# Shaping a nanobody against a Calx-beta domain-containing protein

The target is a Calx-beta domain-containing protein from Hyphomicrobiales, possibly a single domain of it. The site is a largely hydrophobic face of beta strands, bordered by loops and by polar and charged side chains.

Target sequence: MSRKLSSNLRVRAAVTPQDISAARTSPFLDVSGAGRVLAAVTVATVAATKKVTVQFRQATDAAGTGARNLGSAVEKVAPAGGAALDLIAEVKVEDLDDDCAFVAVVLSSDNGSAVNGSAMLILGDNRFNP

Starting nanobody: QVQLQESGGGLVQAGGSLRLSCAASGTLSGFLARGWYRQAPGKEREFVATIFFNGSTNYADSVKGRFTISRDNAKNTVYLQMNSLKPEDTAVYYCAVLLILSRETAESKYYWGQGTQVTVSS

Structure prediction before any mutation:
Amino acid sequence: MSRKLSSNLRVRAAVTPQDISAARTSPFLDVSGAGRVLAAVTVATVAATKKVTVQFRQATDAAGTGARNLGSAVEKVAPAGGAALDLIAEVKVEDLDDDCAFVAVVLSSDNGSAVNGSAMLILGDNRFNP
Amino acid sequence: QVQLQESGGGLVQAGGSLRLSCAASGTLSGFLARGWYRQAPGKEREFVATIFFNGSTNYADSVKGRFTISRDNAKNTVYLQMNSLKPEDTAVYYCAVLLILSRETAESKYYWGQGTQVTVSS
Repeated sequence: MSRKLSSNLRVRAAVTPQDISAARTSPFLDVSGAGRVLAAVTVATVAATKKVTVQFRQATDAAGTGARNLGSAVEKVAPAGGAALDLIAEVKVEDLDDDCAFVAVVLSSDNGSAVNGSAMLILGDNRFNP
Repeated sequence: QVQLQESGGGLVQAGGSLRLSCAASGTLSGFLARGWYRQAPGKEREFVATIFFNGSTNYADSVKGRFTISRDNAKNTVYLQMNSLKPEDTAVYYCAVLLILSRETAESKYYWGQGTQVTVSS
């Protein structure tokens, strides 16, 4: 079987649909062999001026050993009137520390009440862009 | 459950331009990405361009600066504007959509169009 026919974008569950008014951390996923990792984030209505925050984390293993931030947090602020929000955040696998091959995402919102959100990770091969 | 139809292919001289269209019919709720791929005779299919559900885009290095992917959500259509065409761009161009079948498990599936031929003569 040719892996190139199956090497389109690979999608992994990260933060399953749930209330993100408290920070939610995904499992750490092995990203060795990928060139880029994108977090595809979808969030229900966030009140005006409130935001969604996405922060990648890196670690040495699936248990999250040595977990630390990977890159800066990405934020999106809801407009006047509030809105459902979506965004994509991205990191390059080459930017991980040398001892890290696992990535998680932290998804949160400062919405004043419960708000459901989810994140999926999209992995691209070193030879393919996402 | 979703059907994709490409159009806009044809024969063009090197340096010319074409715009490909990909109309979707059927259910397209929950898509993650739509994109263009191409396959020349005797070669493996290669990535060309992607537009994600939030409008962000990405391109293969070989087409950056020459090709632009865009969309018209009202018509459920994505486009590939191809400028400064080269003989190396000769291929069958396929559109694709990546649908999310379950956000809980991240189950997903690609759907493909039938392809449209682009031929660039020197």

Every structure and outcome here comes from a model's prediction, and none from an experiment. Numbering runs sequentially along each chain, without an antibody scheme, and residues belong to the binder unless assigned to the target. Each candidate is built on the best design so far and compared with it.

## CDR2 and the middle of CDR3

Tyr59 in CDR2 has no stable contact with the target. Is binding gained or reduced with Y59R?

Result: Neither; predicted binding is about unchanged, and the starting design stays. Arg59 only grazes target Arg127 and Asn129, so it probably lies too near the edge to matter.

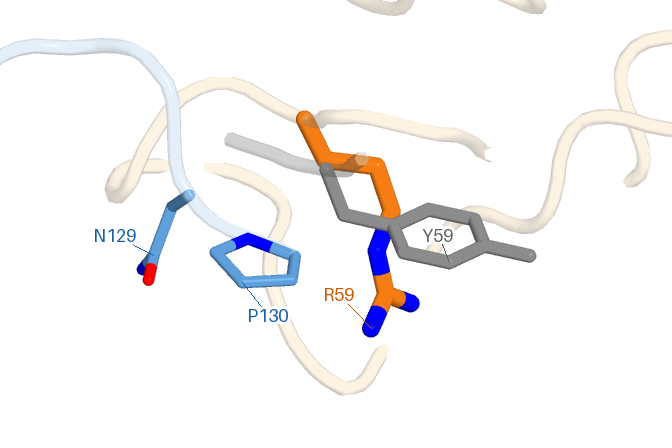
Y59R near target Asn129 and Pro130, with the old side chain gray, the new one orange and target residues blue. The close-ups each come from a single predicted structure, whose polar contacts are dashed; a bond that most other predictions lack is treated as absent in the text.

Ser56 in CDR2 brushes target Ile88, while Arg103 in CDR3 rests against target Pro17 and Thr42. How does S56N/R103W compare with the best design so far?

Result: It probably underperforms. Asn56 remains marginal, and Trp103 trades target Thr42 for Ser118 and Met120. The binder shifts, losing contacts with target Leu9 and Leu38. The bulky ring may cause this, though neither replacement is tested alone.

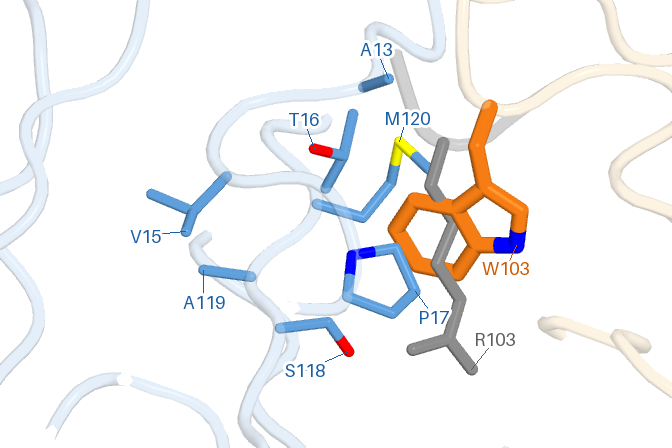
R103W near target Pro17, Ser118 and Met120, with the old binder laid onto the new pose.

R103K keeps the positive charge beside target Pro17 and Thr42. Is complex formation favoured or disfavoured?

Result: Neither; predicted formation is essentially unaffected, and Arg103 stays. Lys103 still meets target Pro17 and hydrogen-bonds to target Thr42, suggesting that either long, flexible donor suits this spot.

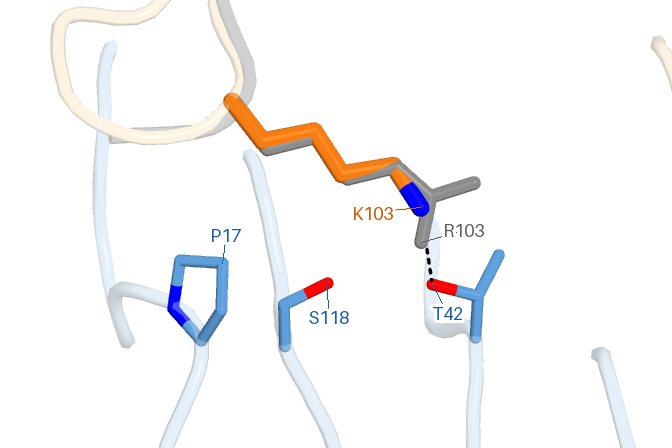
R103K beside target Pro17, Thr42 and Ser118.

Phe53 in CDR2 lies across target Ala40, Asp86 and Ile88, and Thr105 in CDR3 skims target Ala13. Is F53L/T105D bad news for binding?

Result: Yes, predicted binding suffers badly. The binder can no longer be placed reliably, so there are no new contacts to read. Leucine may cover the strands less well than a flat ring, but Asp105 could also be responsible.

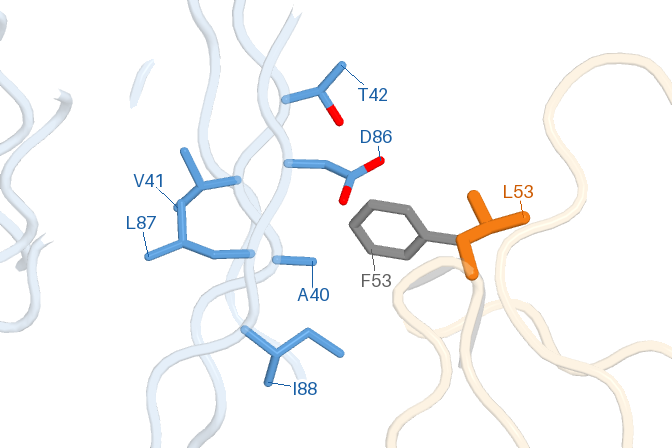
F53L laid onto the earlier pose, near target Ala40, Asp86 and Ile88.

Next door, Asn54 sits against target Ile88. Is binding gained or reduced with N54F?

Result: Reduced, and greatly, in the prediction. No dependable binding arrangement emerges. Although target Ile88 is hydrophobic, this part of CDR2 may need a smaller side chain, or a backbone turn that asparagine adopts more easily.

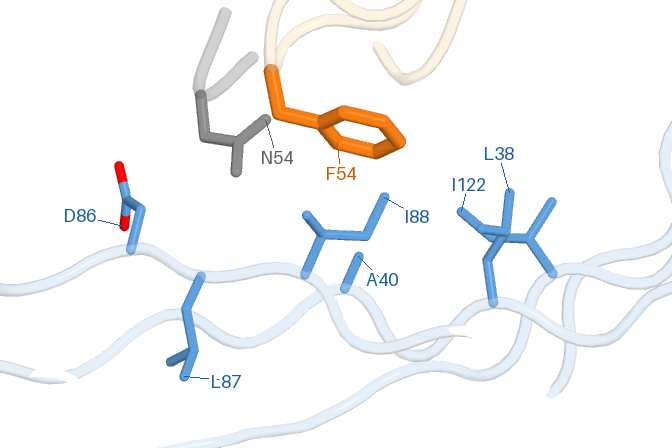
N54F near target Asp86, Leu87 and Ile88.

## CDR1 and its neighbouring loops

Leu32 in CDR1 touches target Ile122, and Asn54 touches target Ile88. How does L32F/N54F measure up to the best design so far?

Result: It probably underperforms by a wide margin. In a shifted pose, Phe54 reaches target Asp86, Leu87 and Ile88, but Phe32 has no lasting partner and Phe53 leaves target Ala40 and Asp86. N54F is damaging alone, so the part played by L32F is unclear.

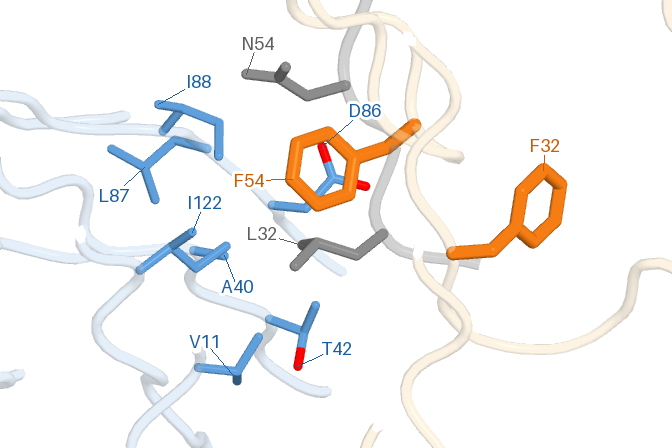
L32F/N54F with target Val11, Asp86, Leu87, Ile88 and Ile122.

L32I/R103F alters the leucine on target Ile122 and the arginine on target Pro17 and Thr42. Does it favour or disfavour complex formation?

Result: Formation is predicted to be disfavoured. Ile32 keeps its partner, while Phe103 exchanges target Thr42 for Ser118 and Met120, and the binder moves. The resemblance to Trp103 suggests that rings fit poorly here, although both come with a second replacement.

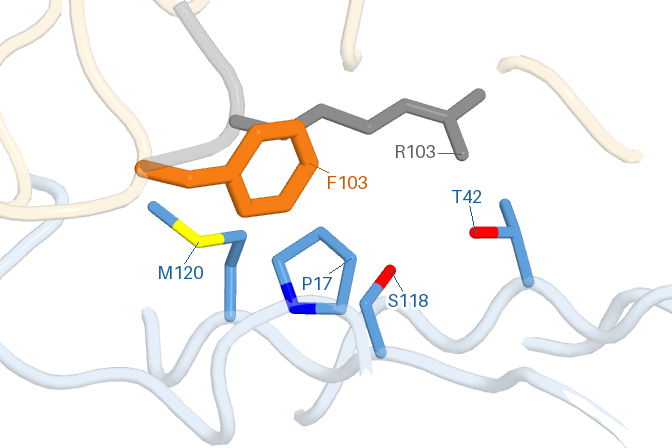
R103F among target Pro17, Thr42, Ser118 and Met120.

Tyr110 in CDR3 leans on target Asn8 and hydrogen-bonds to the backbone of target Leu9. Does Y110H spell trouble for binding?

Result: No, the prediction is neutral, and Tyr110 stays. His110 contacts target Ser6 instead. New contacts from Leu32 and Ile100 to target Val11 may offset the lost hydrogen bond.

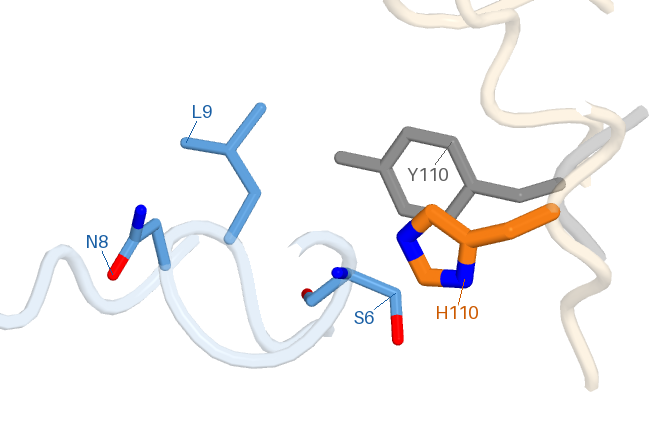
Y110H beside target Ser6, Asn8 and Leu9.

Ala33 in CDR1 only just reaches target Leu9. Is binding gained or reduced with A33Q?

Result: Predicted binding is sharply reduced, with no trustworthy placement of the binder. So faint a contact cannot explain the loss. Perhaps glutamine lacks room here and disturbs the neighbouring loops.

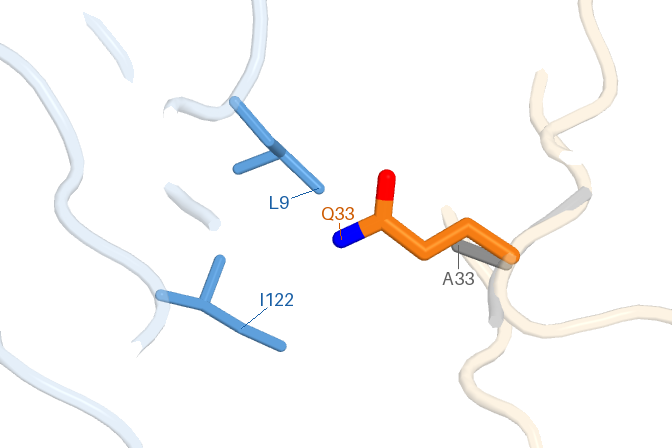
A33Q laid onto the earlier pose, near target Leu9 and Ile122.

## The target's terminal loops

Asn58 in CDR2 rests on Pro130, the target's last residue. How does N58G fare against the best design so far?

Result: It probably outperforms it, and N58G is carried forward. Gly58 merely brushes target Phe128 and Asn129, while Leu32 gains target Val11 and framework Phe47 loses target Asn129. These contacts do not clearly explain the gain; asparagine may simply fit awkwardly here.

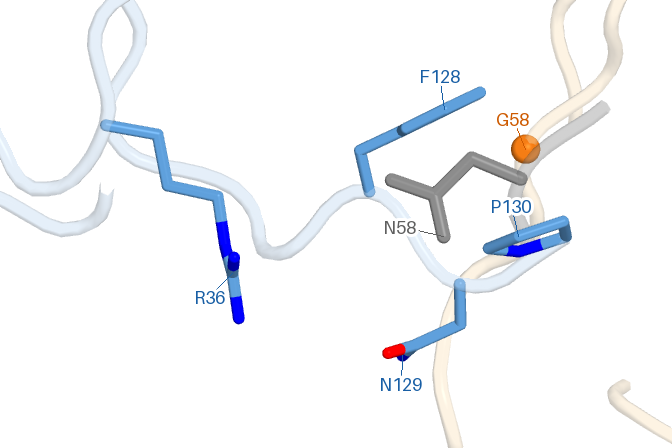
N58G near target Arg36, Phe128, Asn129 and Pro130.

Gly58 now skims target Phe128 and Asn129, while Tyr110 contacts target Asn8 and Leu9 and retains its backbone hydrogen bond. Is complex formation favoured or disfavoured by G58Y/Y110E?

Result: Favoured, according to the model, and both replacements are kept. Tyr58 lies against target Arg36, Leu38 and Pro130 and hydrogen-bonds to target Glu90. Glu110 meets target Ser6 and Ser7, hydrogen-bonding to both backbone and side chain of the latter. The pose adjusts, bringing Phe47 and Phe52 onto target Pro130. Securing both ends of the target chain plausibly helps, but the credit cannot be divided.

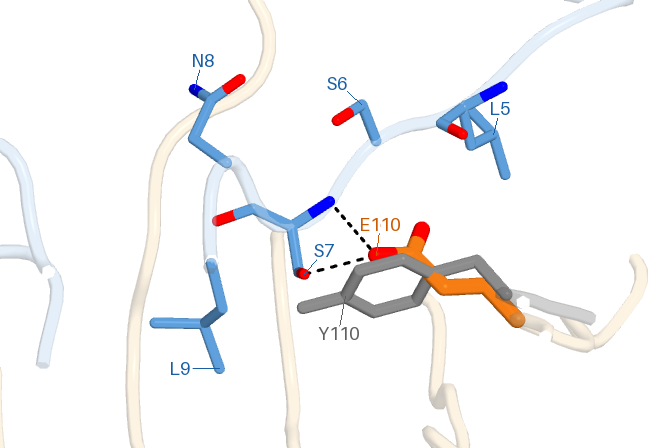
Y110E beside target Ser6, Ser7, Asn8 and Leu9.

## The strand face under CDR2 and CDR3

Ala106 in CDR3 nestles against target Val11, Arg12 and Ala13. Is A106W bad news for binding?

Result: Yes, modelled binding falls steeply. Trp106 touches target Ala13, Thr16 and Met120 but gives up target Val11 and Arg12, and Arg103 loses a hydrogen bond to target Thr42. Alanine's small size probably lets the loop lie close along the strand.

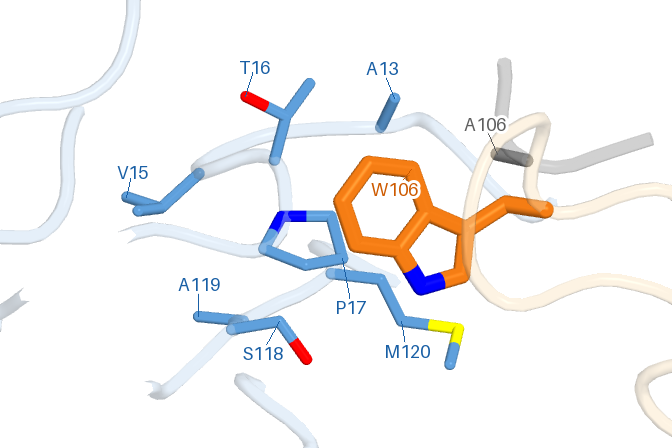
A106W near target Ala13, Thr16 and Met120.

Phe53 now covers target Ala40, Thr42, Asp86 and Ile88, and Thr105 still grazes target Ala13. How does F53R/T105P compare with the best design so far?

Result: It probably falls far short, and no reliable complex is predicted. Arginine would bring charge onto a partly hydrophobic patch, while proline restricts the backbone and removes a hydrogen-bond donor. Either could account for the loss.

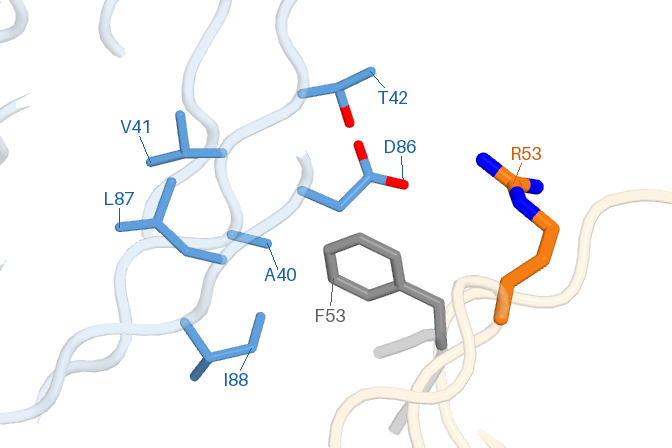
F53R near target Ala40, Thr42, Asp86 and Ile88.

With Tyr58 and Glu110 in place, Asn54 contacts target Leu87 as well as Ile88. Is binding gained or reduced with N54F in this setting?

Result: Predicted binding is again greatly reduced. Phe54 keeps only target Ile88, and the binder shifts, taking Phe47 and Phe52 off target Pro130. The repeated loss suggests a local misfit that gains elsewhere do not repair.

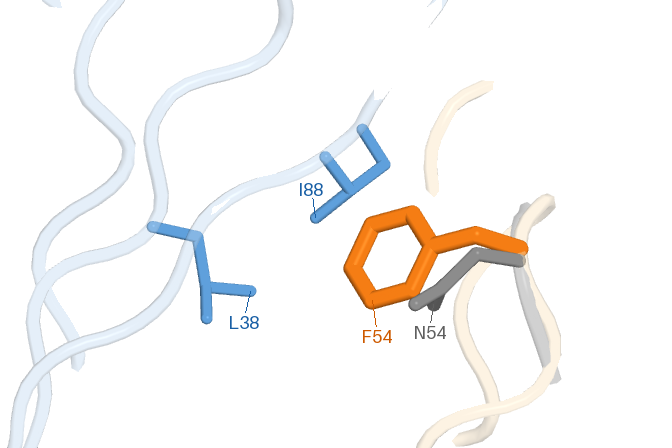
N54F near target Leu38 and Ile88, with the old binder laid onto the new pose.

Ser108 in CDR3 makes glancing contact with target Val11. Is complex formation favoured or disfavoured by S108T?

Result: Favoured in the prediction, and the replacement is kept. Thr108 settles against target Val11, and Tyr58 adds close packing with target Glu90. Threonine's extra methyl group probably fills a small hydrophobic gap while preserving the hydroxyl.

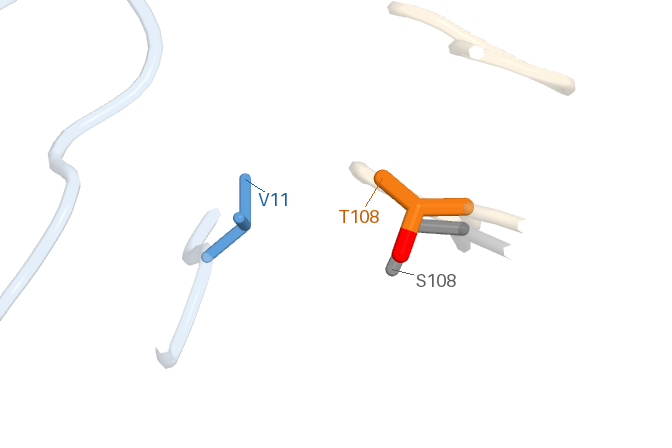
S108T beside target Val11.

## The whole interface

The best design overall carries N58Y/S108T/Y110E. Its predicted binding is far better than that of the starting nanobody, and its interface is modelled with confidence.

Final sequence: QVQLQESGGGLVQAGGSLRLSCAASGTLSGFLARGWYRQAPGKEREFVATIFFNGSTYYADSVKGRFTISRDNAKNTVYLQMNSLKPEDTAVYYCAVLLILSRETAETKEYWGQGTQVTVSS

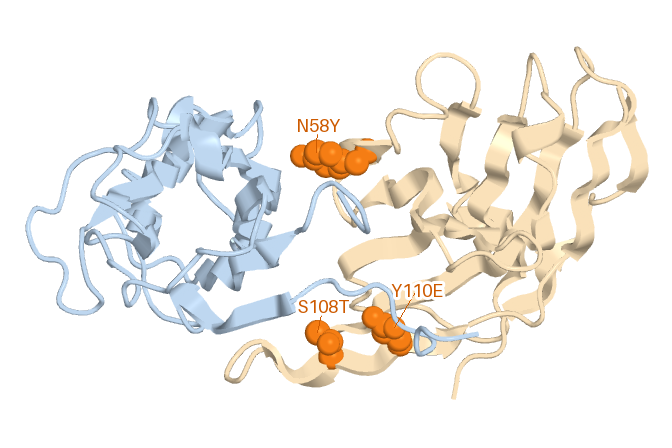
The final complex, with the target pale blue, the binder pale orange and side chains that differ from the start as orange spheres.

So what does this target want from a binder? At the centre, the predictions favour hydrophobic cover: Phe52 and Phe53 over target Leu38, Ala40 and Ile88, Leu32 on target Val11 and Ile122, and Leu98 and Ile100 on target Leu9 and Met120. Along the strand bearing target Val11, they favour compact side chains, namely Ala106 and Thr108.

Around the rim, they favour side chains that both pack and hydrogen-bond: Tyr58 with target Glu90 and Glu110 with target Ser7, supported as a pair, and arginine or lysine at 103 with target Thr42.

They argue most directly against added bulk in the form of Gln33, Phe54 or Trp106. Rings at 103 and joint replacements of Phe53 and Thr105 also look best avoided, though that evidence comes only from paired changes.